The binder covers a stretch of β-strands, with neighbouring helices and loops, on its target, holo-[acyl-carrier-protein] synthase. This surface mixes hydrophobic and charged side chains. The binder is a 70-residue minibinder that meets it with strands, a loop and a helix.

Target sequence: MSVRGLGIDVVDVPAFAVQLTEPGSGFVAGTFTAGEQAASQAGPGTPALAYAARFAAKEAFVKAWSVGRLGRAPQLGELDLREVELVSDPWSRPSLVLHGQVRDAVREALGPDVAIHVSLSHDGPAAVAVVLLETPD

Starting binder sequence: SRYLVASIRVMVEDEDGEVHVLEFVAALRVPVSGLTPEEREEIMRRAAKAGRLALEAARERVREEKARRR

The two are predicted to dock like this:
């Protein structure tokens, strides 16, 4: 396995909560899948924390992907973050599932066997996500 | 070994409701041949710590800026 990228994102949850409550913004529907919204509402802690953790994971993935793309800049403004979905197994362990154009671009650049490792943590007001990309040798 | 470089962008709201954006860079050393499961966990722990420290540093910087403006 070779390391192809590392991304770190940190979200200040109180500041993020303001964005979540912005009337008419469409931020939640435009950023999170229905599954992520349901999980964020049902999980431990506040919904703001759960959303912040997922947003941090998506942003960390984008950063990890950007580092791995030699000579190419990411198109963050055109990237559909719902295509970078955080899901949990029956034991609440997080993983990232790629969809649509993001999945296709990653497979084209890194091959079908890319491993995507995600770690989420929360300490005080901070939600932190780390994403590591690896490929077979 | 080589360094993986990660940008950490932090948004902090001060007591007056003003939002501050600061950027930090973390560099983490990794083996060229890849990571064992244990090495992966350690690198990811170090990356998470860098994120927390960046937020703490951003908050301290904002407090210092406000103190100078008194």
């Amino acid at each position: 396995m070779s390391v192809r990228g590392l991304g770190i994102d940190v979200v200040d949850v109180p500041a993020f909560a303001v964005q979540l409550t912005e009337p008419g913004s469409g931020f939640v529907a435009g950023t999170f899948t229905a599954g992520e919204q349901a999980a964020s509402q049902a999980g431990p802690g506040t919904p703001a924390l759960a959303y912040a953790a997922r947003f941090a994971a998506k942003e960390a993935f984008v950063k990890a992907w950007s580092v791995g793309r030699l000579g190419r800049a990411p198109q963050l403004g055109e990237l559909d973050l719902r295509e970078v979905e955080l899901v949990s197994d029956p034991w609440s362990r997080p993983s990232l599932v790629l969809h649509g154009q993001v999945r296709d671009a990653v497979r084209e650049a890194l091959g079908p066997d890319v491993a995507i490792h995600v770690s989420l943590s929360h300490d005080g007001p901070a939600a932190v996500a780390v994403v590591l990309l690896e490929t077979p040798d | 070994s080589r360094y993986l470089v990660a940008s950490i962008r932090v948004m902090v709201e001060d007591e007056d409701g003003e939002v501050h954006v600061l950027e930090f860079v973390a560099a983490l050393r990794v083996p060229v041949s890849g990571l064992t499961p244990e090495e992966r966990e350690e690198i990811m722990r170090r990356a998470a710590k860098a994120g927390r420290l960046a937020l703490e540093a951003a908050r301290e910087r904002v407090r210092e800026e406000k103190a100078r403006r008194r």

Every structure and outcome here is a computer prediction, not a measurement. Each mutant is compared with the parent sequence, the best design so far, and its mutations are carried forward only where stated.

Problem: Binder Arg2, in the first strand, hydrogen-bonds to the backbone of target Val3. Summarise the binding consequence of changing Arg2 to Glu.

Solution: Reduced binding is predicted. Glu2 finds no steady partner, and binder Leu28 loses its packing against target Leu6. A likely reason is that glutamate cannot replace arginine as a hydrogen-bond donor.

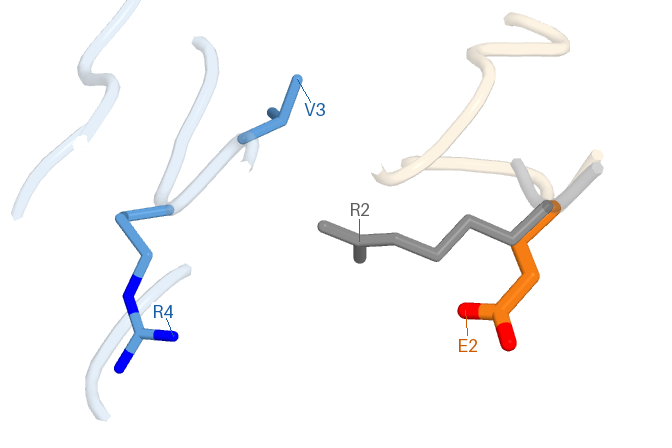
Binder Arg2 (gray) to Glu (orange), with target Val3 and Arg4 in blue. Each close-up shows one of several predicted models, with close polar atoms joined by dashes; the text follows the consensus of the predictions, so the two can differ.

Problem: Binder Ser7, in the first strand, makes a backbone hydrogen bond with target Lys63. Does Ser7 to Glu make the binder stickier?

Solution: Yes, it is predicted to be stickier, and Glu7 joins the parent sequence. The same hydrogen bond persists, so the contacts leave the gain unexplained.

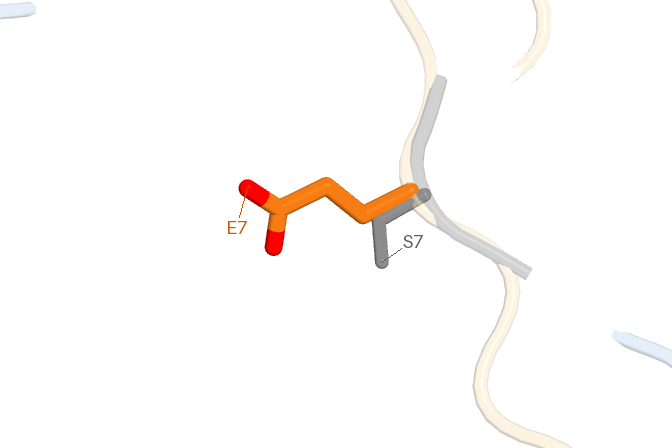
Binder Ser7 to Glu, with no target residue near enough to show.

Problem: Binder Glu13, in the first strand, grazes target Ala15. State how Glu13 to Val alters the interaction.

Solution: The modelled interaction is essentially unaltered. Valine rests against Ala15, but this small hydrophobic contact apparently adds little.

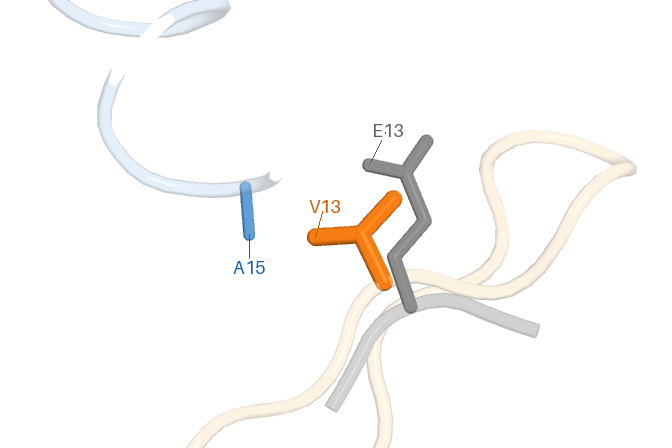
Binder Glu13 to Val, beside target Ala15.

Problem: Binder Leu28, in the second strand, only brushes target Leu6. Rate Leu28 to Phe as a modification.

Solution: Most likely beneficial, by prediction, and Phe28 is kept. Its larger ring reaches target Leu6 and Ile8, probably filling hydrophobic space better. Binder Glu7 also trades its earlier hydrogen bond for backbone pairing with target Ile8 and a salt bridge to target Lys63.

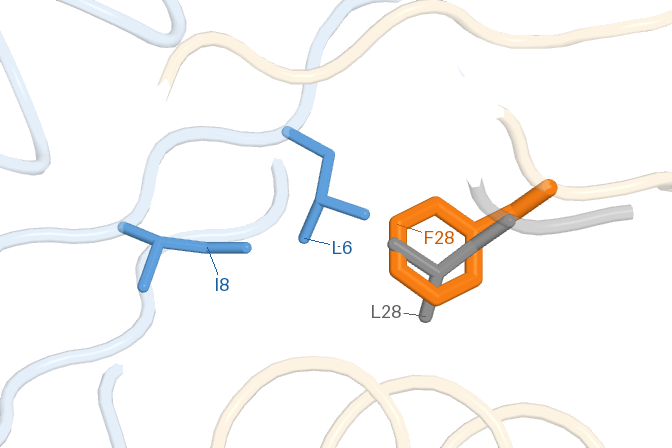
Binder Leu28 to Phe, with target Leu6 and Ile8.

Problem: Binder Ala6, in the first strand, lies against target Leu6. Evaluate Ala6 to Met against the parent sequence.

Solution: It is predicted to underperform by a wide margin. Methionine touches target Leu6, Gly7 and Ile8, but binder Glu7 loses its backbone pairing and salt bridge. The longer side chain may wedge the strands apart.

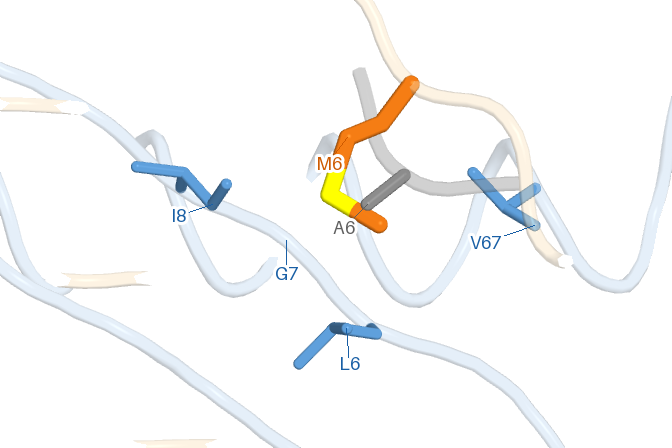
Binder Ala6 to Met, with target Leu6, Gly7, Ile8 and Val67.

Problem: Binder Gly34, in the loop, scarcely meets target Met1. Summarise the binding consequence of Gly34 to Trp.

Solution: Predicted binding is greatly reduced. Tryptophan settles against Met1, which does not explain the loss. Perhaps the loop needs a backbone shape that glycine adopts more easily.

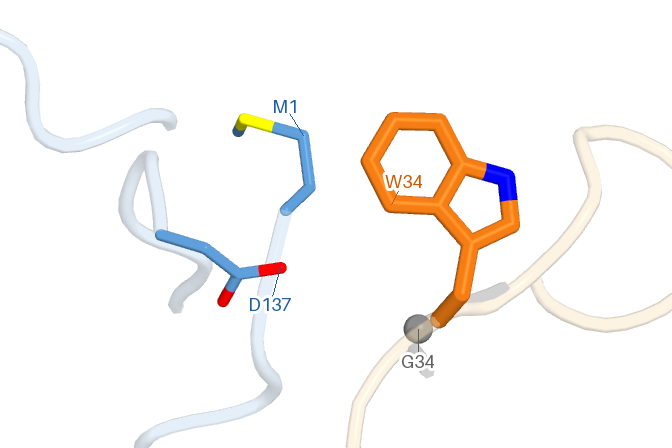
Binder Gly34 to Trp, with target Met1 and Asp137.

Problem: Binder Arg9, in the first strand, pairs its backbone with target Ile8 and Val10 and forms salt bridges with target Asp9 and Glu59. Does Arg9 to Leu make the binder stickier?

Solution: No, it is modelled as about equally sticky. Those bonds disappear, and leucine only skims target Asp9, Val10 and Lys63. The contacts do not explain this tolerance, though exposed salt bridges often contribute little in water.

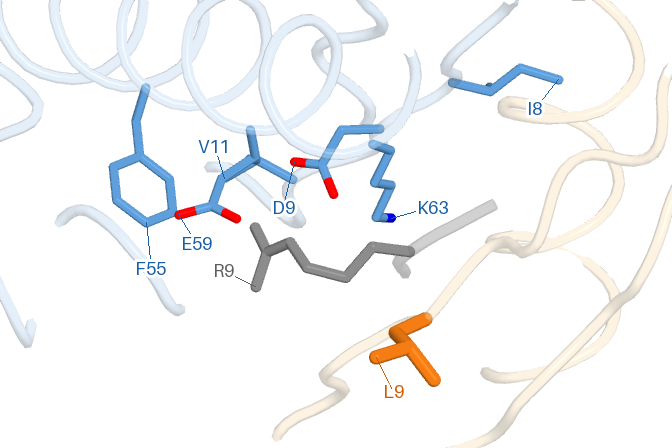
Binder Arg9 to Leu, with target residues including Asp9, Glu59 and Lys63.

Problem: Binder Leu4, in the first strand, sits against target Val3, Gly5 and Leu6. State how Leu4 to Pro alters the interaction.

Solution: The computed interaction is diminished. Proline keeps just a faint contact with Leu6. It probably offers too little hydrophobic reach, and its constrained backbone suits strands poorly.

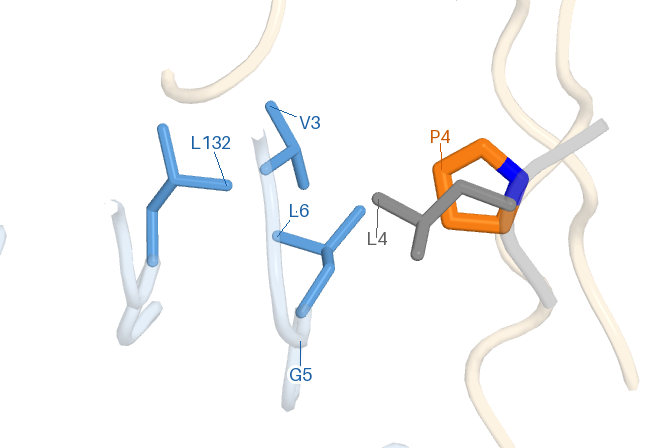
Binder Leu4 to Pro, with target Val3, Gly5, Leu6 and Leu132.

Problem: Binder Leu35, in the loop, leans on target Val3. Rate Leu35 to Asp as a modification.

Solution: The prediction is neutral. Aspartate contacts target Met1 and pairs with its backbone, as does binder Gly34. These gains may offset the lost Val3 packing and the like charge of nearby target Glu134.

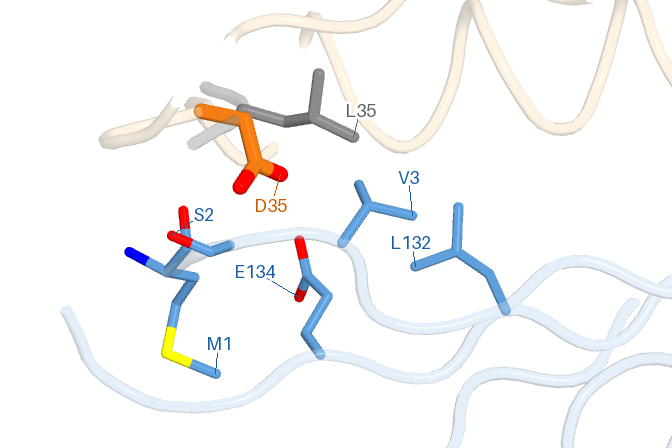
Binder Leu35 to Asp, with target residues including Met1, Val3 and Glu134.

Problem: Binder Leu4 contacts target Val3, Gly5 and Leu6, while Ala48, in the binder's helix, grazes target Val128 and Val130. Evaluate Leu4 to Trp together with Ala48 to Tyr.

Solution: This mutant is expected to fall far below the parent sequence. Trp4 adds target Arg4, Val67 and Gly68 to its contacts, and Tyr48 meets target Val128 and hydrogen-bonds to target Ser121. However, binder Arg2 and Glu7 lose hydrogen bonds to the target's backbone. Either large ring, or both, may keep the binder from seating properly.

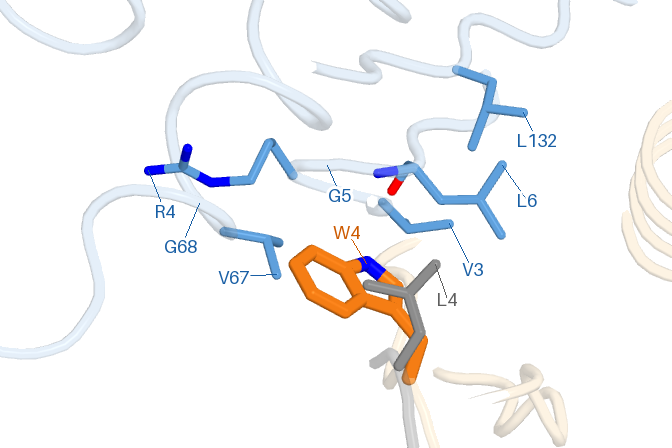
Binder Leu4 to Trp, with target residues including Val3, Arg4, Leu6 and Val67.

Problem: Binder Phe28 covers target Leu6 and Ile8. Arg40, in the binder's helix, lies against target His117 and Leu132 and forms a salt bridge with target Glu134. Summarise the binding consequence of Phe28 to Met with Arg40 to His.

Solution: Much weaker binding is predicted. Met28 retains only Leu6, and His40 keeps the packing but loses the salt bridge. Poorer hydrophobic filling and lost charge could both matter, but their effects cannot be separated.

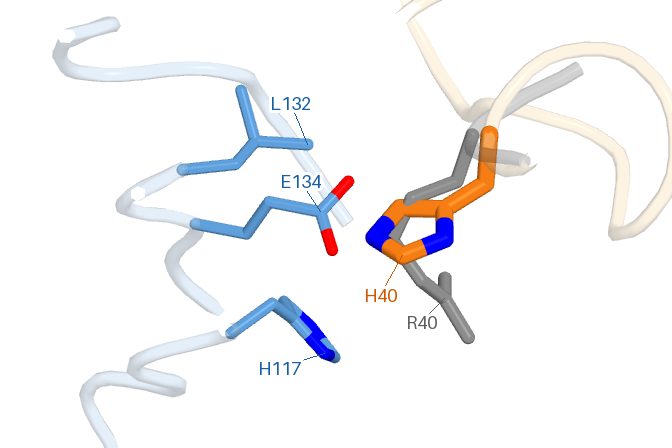
Binder Arg40 to His, with target His117, Leu132 and Glu134.

Problem: Binder Leu4 rests on target Val3, Gly5 and Leu6. Does Leu4 to Phe make the binder stickier?

Solution: No, predicted stickiness is about the same. Phenylalanine keeps Val3 and Gly5 and exchanges Leu6 for target Arg4 and Val67. One hydrophobic fit seems as good as the other.

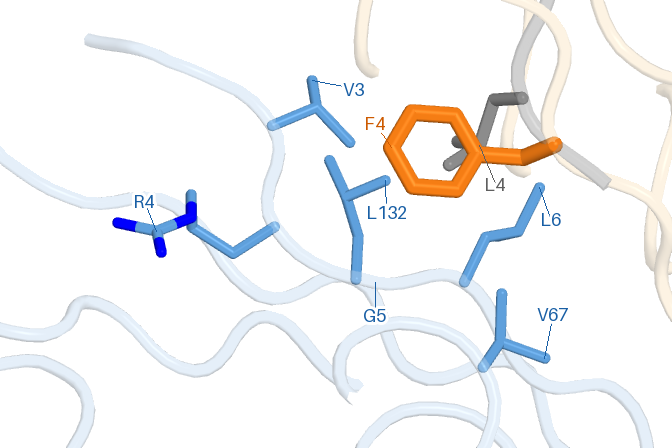
Binder Leu4 to Phe, with target residues including Val3, Arg4, Gly5 and Val67.

Problem: Binder Glu13 now touches target Ala15 and makes a backbone hydrogen bond with the like-charged target Asp12. Binder Arg40 engages target His117, Leu132 and Glu134. State how Glu13 to Lys with Arg40 to Asn alters the interaction.

Solution: The predicted interaction is severely diminished. The binder cannot be placed reliably, so there are no new contacts to interpret. Short, neutral asparagine would forfeit the Glu134 salt bridge, but Lys13 may share the blame.

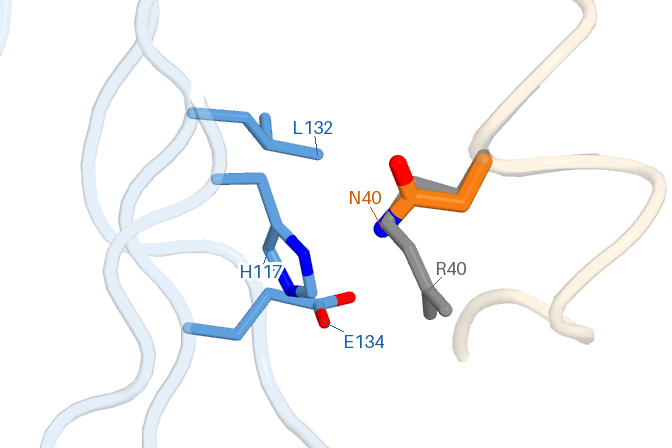
Binder Arg40 to Asn, with target His117, Leu132 and Glu134.

Problem: Binder Glu13 sits by target Asp12 and Ala15, and Leu55, in the binder's helix, contacts target Val10. Rate Glu13 to Leu combined with Leu55 to Tyr.

Solution: The pair is predicted to be beneficial, and both mutations are kept. Leu13 retains the Ala15 contact without placing negative charge beside Asp12. Tyr55 spreads over target Val10, Asp12, Pro125 and Ala126 and hydrogen-bonds to Asp12. The neutral result for valine at binder position 13 hints that tyrosine matters more, but neither mutation is tested alone.

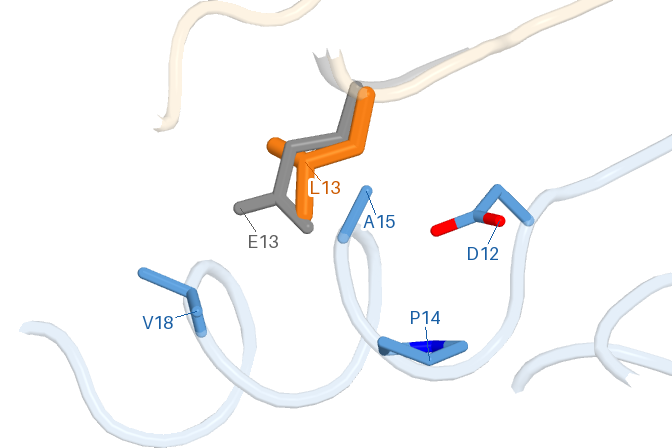
Binder Glu13 to Leu, with target Asp12, Pro14, Ala15 and Val18.

Problem: Binder Glu7 forms a salt bridge with target Lys63. Evaluate Glu7 to Pro against the parent sequence.

Solution: It is expected to roughly match the parent sequence. Proline loses the bridge and only brushes target Ile8, Lys63 and Val67, suggesting that this charge pair contributes little here.

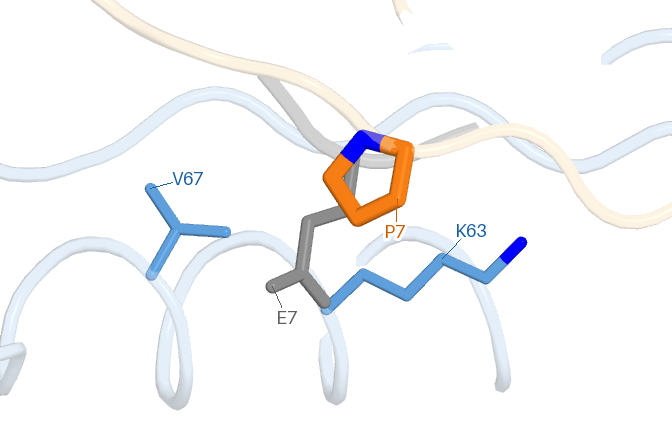
Binder Glu7 to Pro, with target Lys63 and Val67.

Problem: In the parent sequence, binder Glu7 still pairs with target Lys63. Summarise the binding consequence of Glu7 to Gly.

Solution: Computed binding is essentially unaltered. Glycine makes only glancing contact with target Ile8 and Lys63, again suggesting that the glutamate side chain is dispensable in this parent sequence.

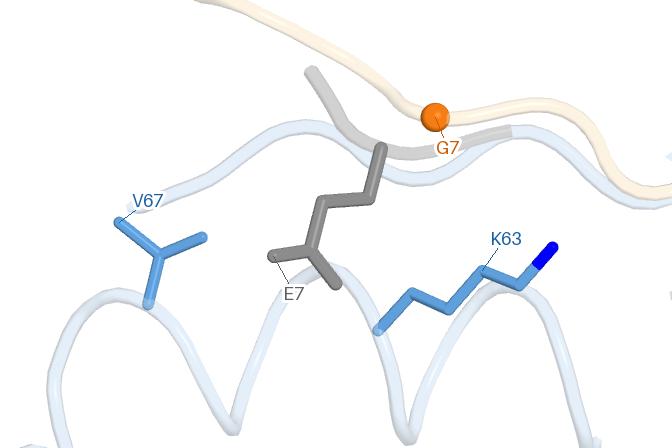
Binder Glu7 to Gly, with target Lys63 and Val67.

The best design overall carries Ser7 to Glu, Glu13 to Leu, Leu28 to Phe and Leu55 to Tyr. It is predicted to bind far better than the starting binder, with a confidently modelled interface.

Final binder sequence: SRYLVAEIRVMVLDEDGEVHVLEFVAAFRVPVSGLTPEEREEIMRRAAKAGRLAYEAARERVREEKARRR

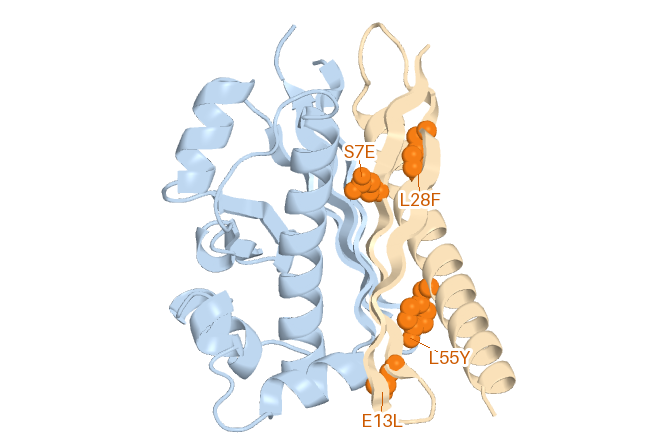
The final complex, with the target pale blue, the binder pale orange and the mutated side chains as orange spheres.

The predictions favor a binder strand that pairs, through positions 9 and 11, with the backbone of target Ile8, Val10 and Asp12. Along that strand, they favor a hydrogen-bond donor such as Arg at position 2, Leu or Phe at 4 and small Ala at 6. Binder Phe28 suits the hydrophobic patch at target Leu6 and Ile8. In the binder's helix, Met44 and Ala47 cover the area around target Val130, Arg40 complements target Glu134, and Tyr55, favored together with Leu13 in the strand, offers a ring and a hydroxyl near target Asp12.

Binder positions 7, 9, 13 and 35 tolerate some variety. The predictions disfavor Glu at 2, Pro at 4, Met at 6 and Trp in place of Gly34, as well as Trp4 combined with Tyr48 and both double mutants that replace Arg40. Extra bulk seems to help only where it fits without disturbing the binder's backbone.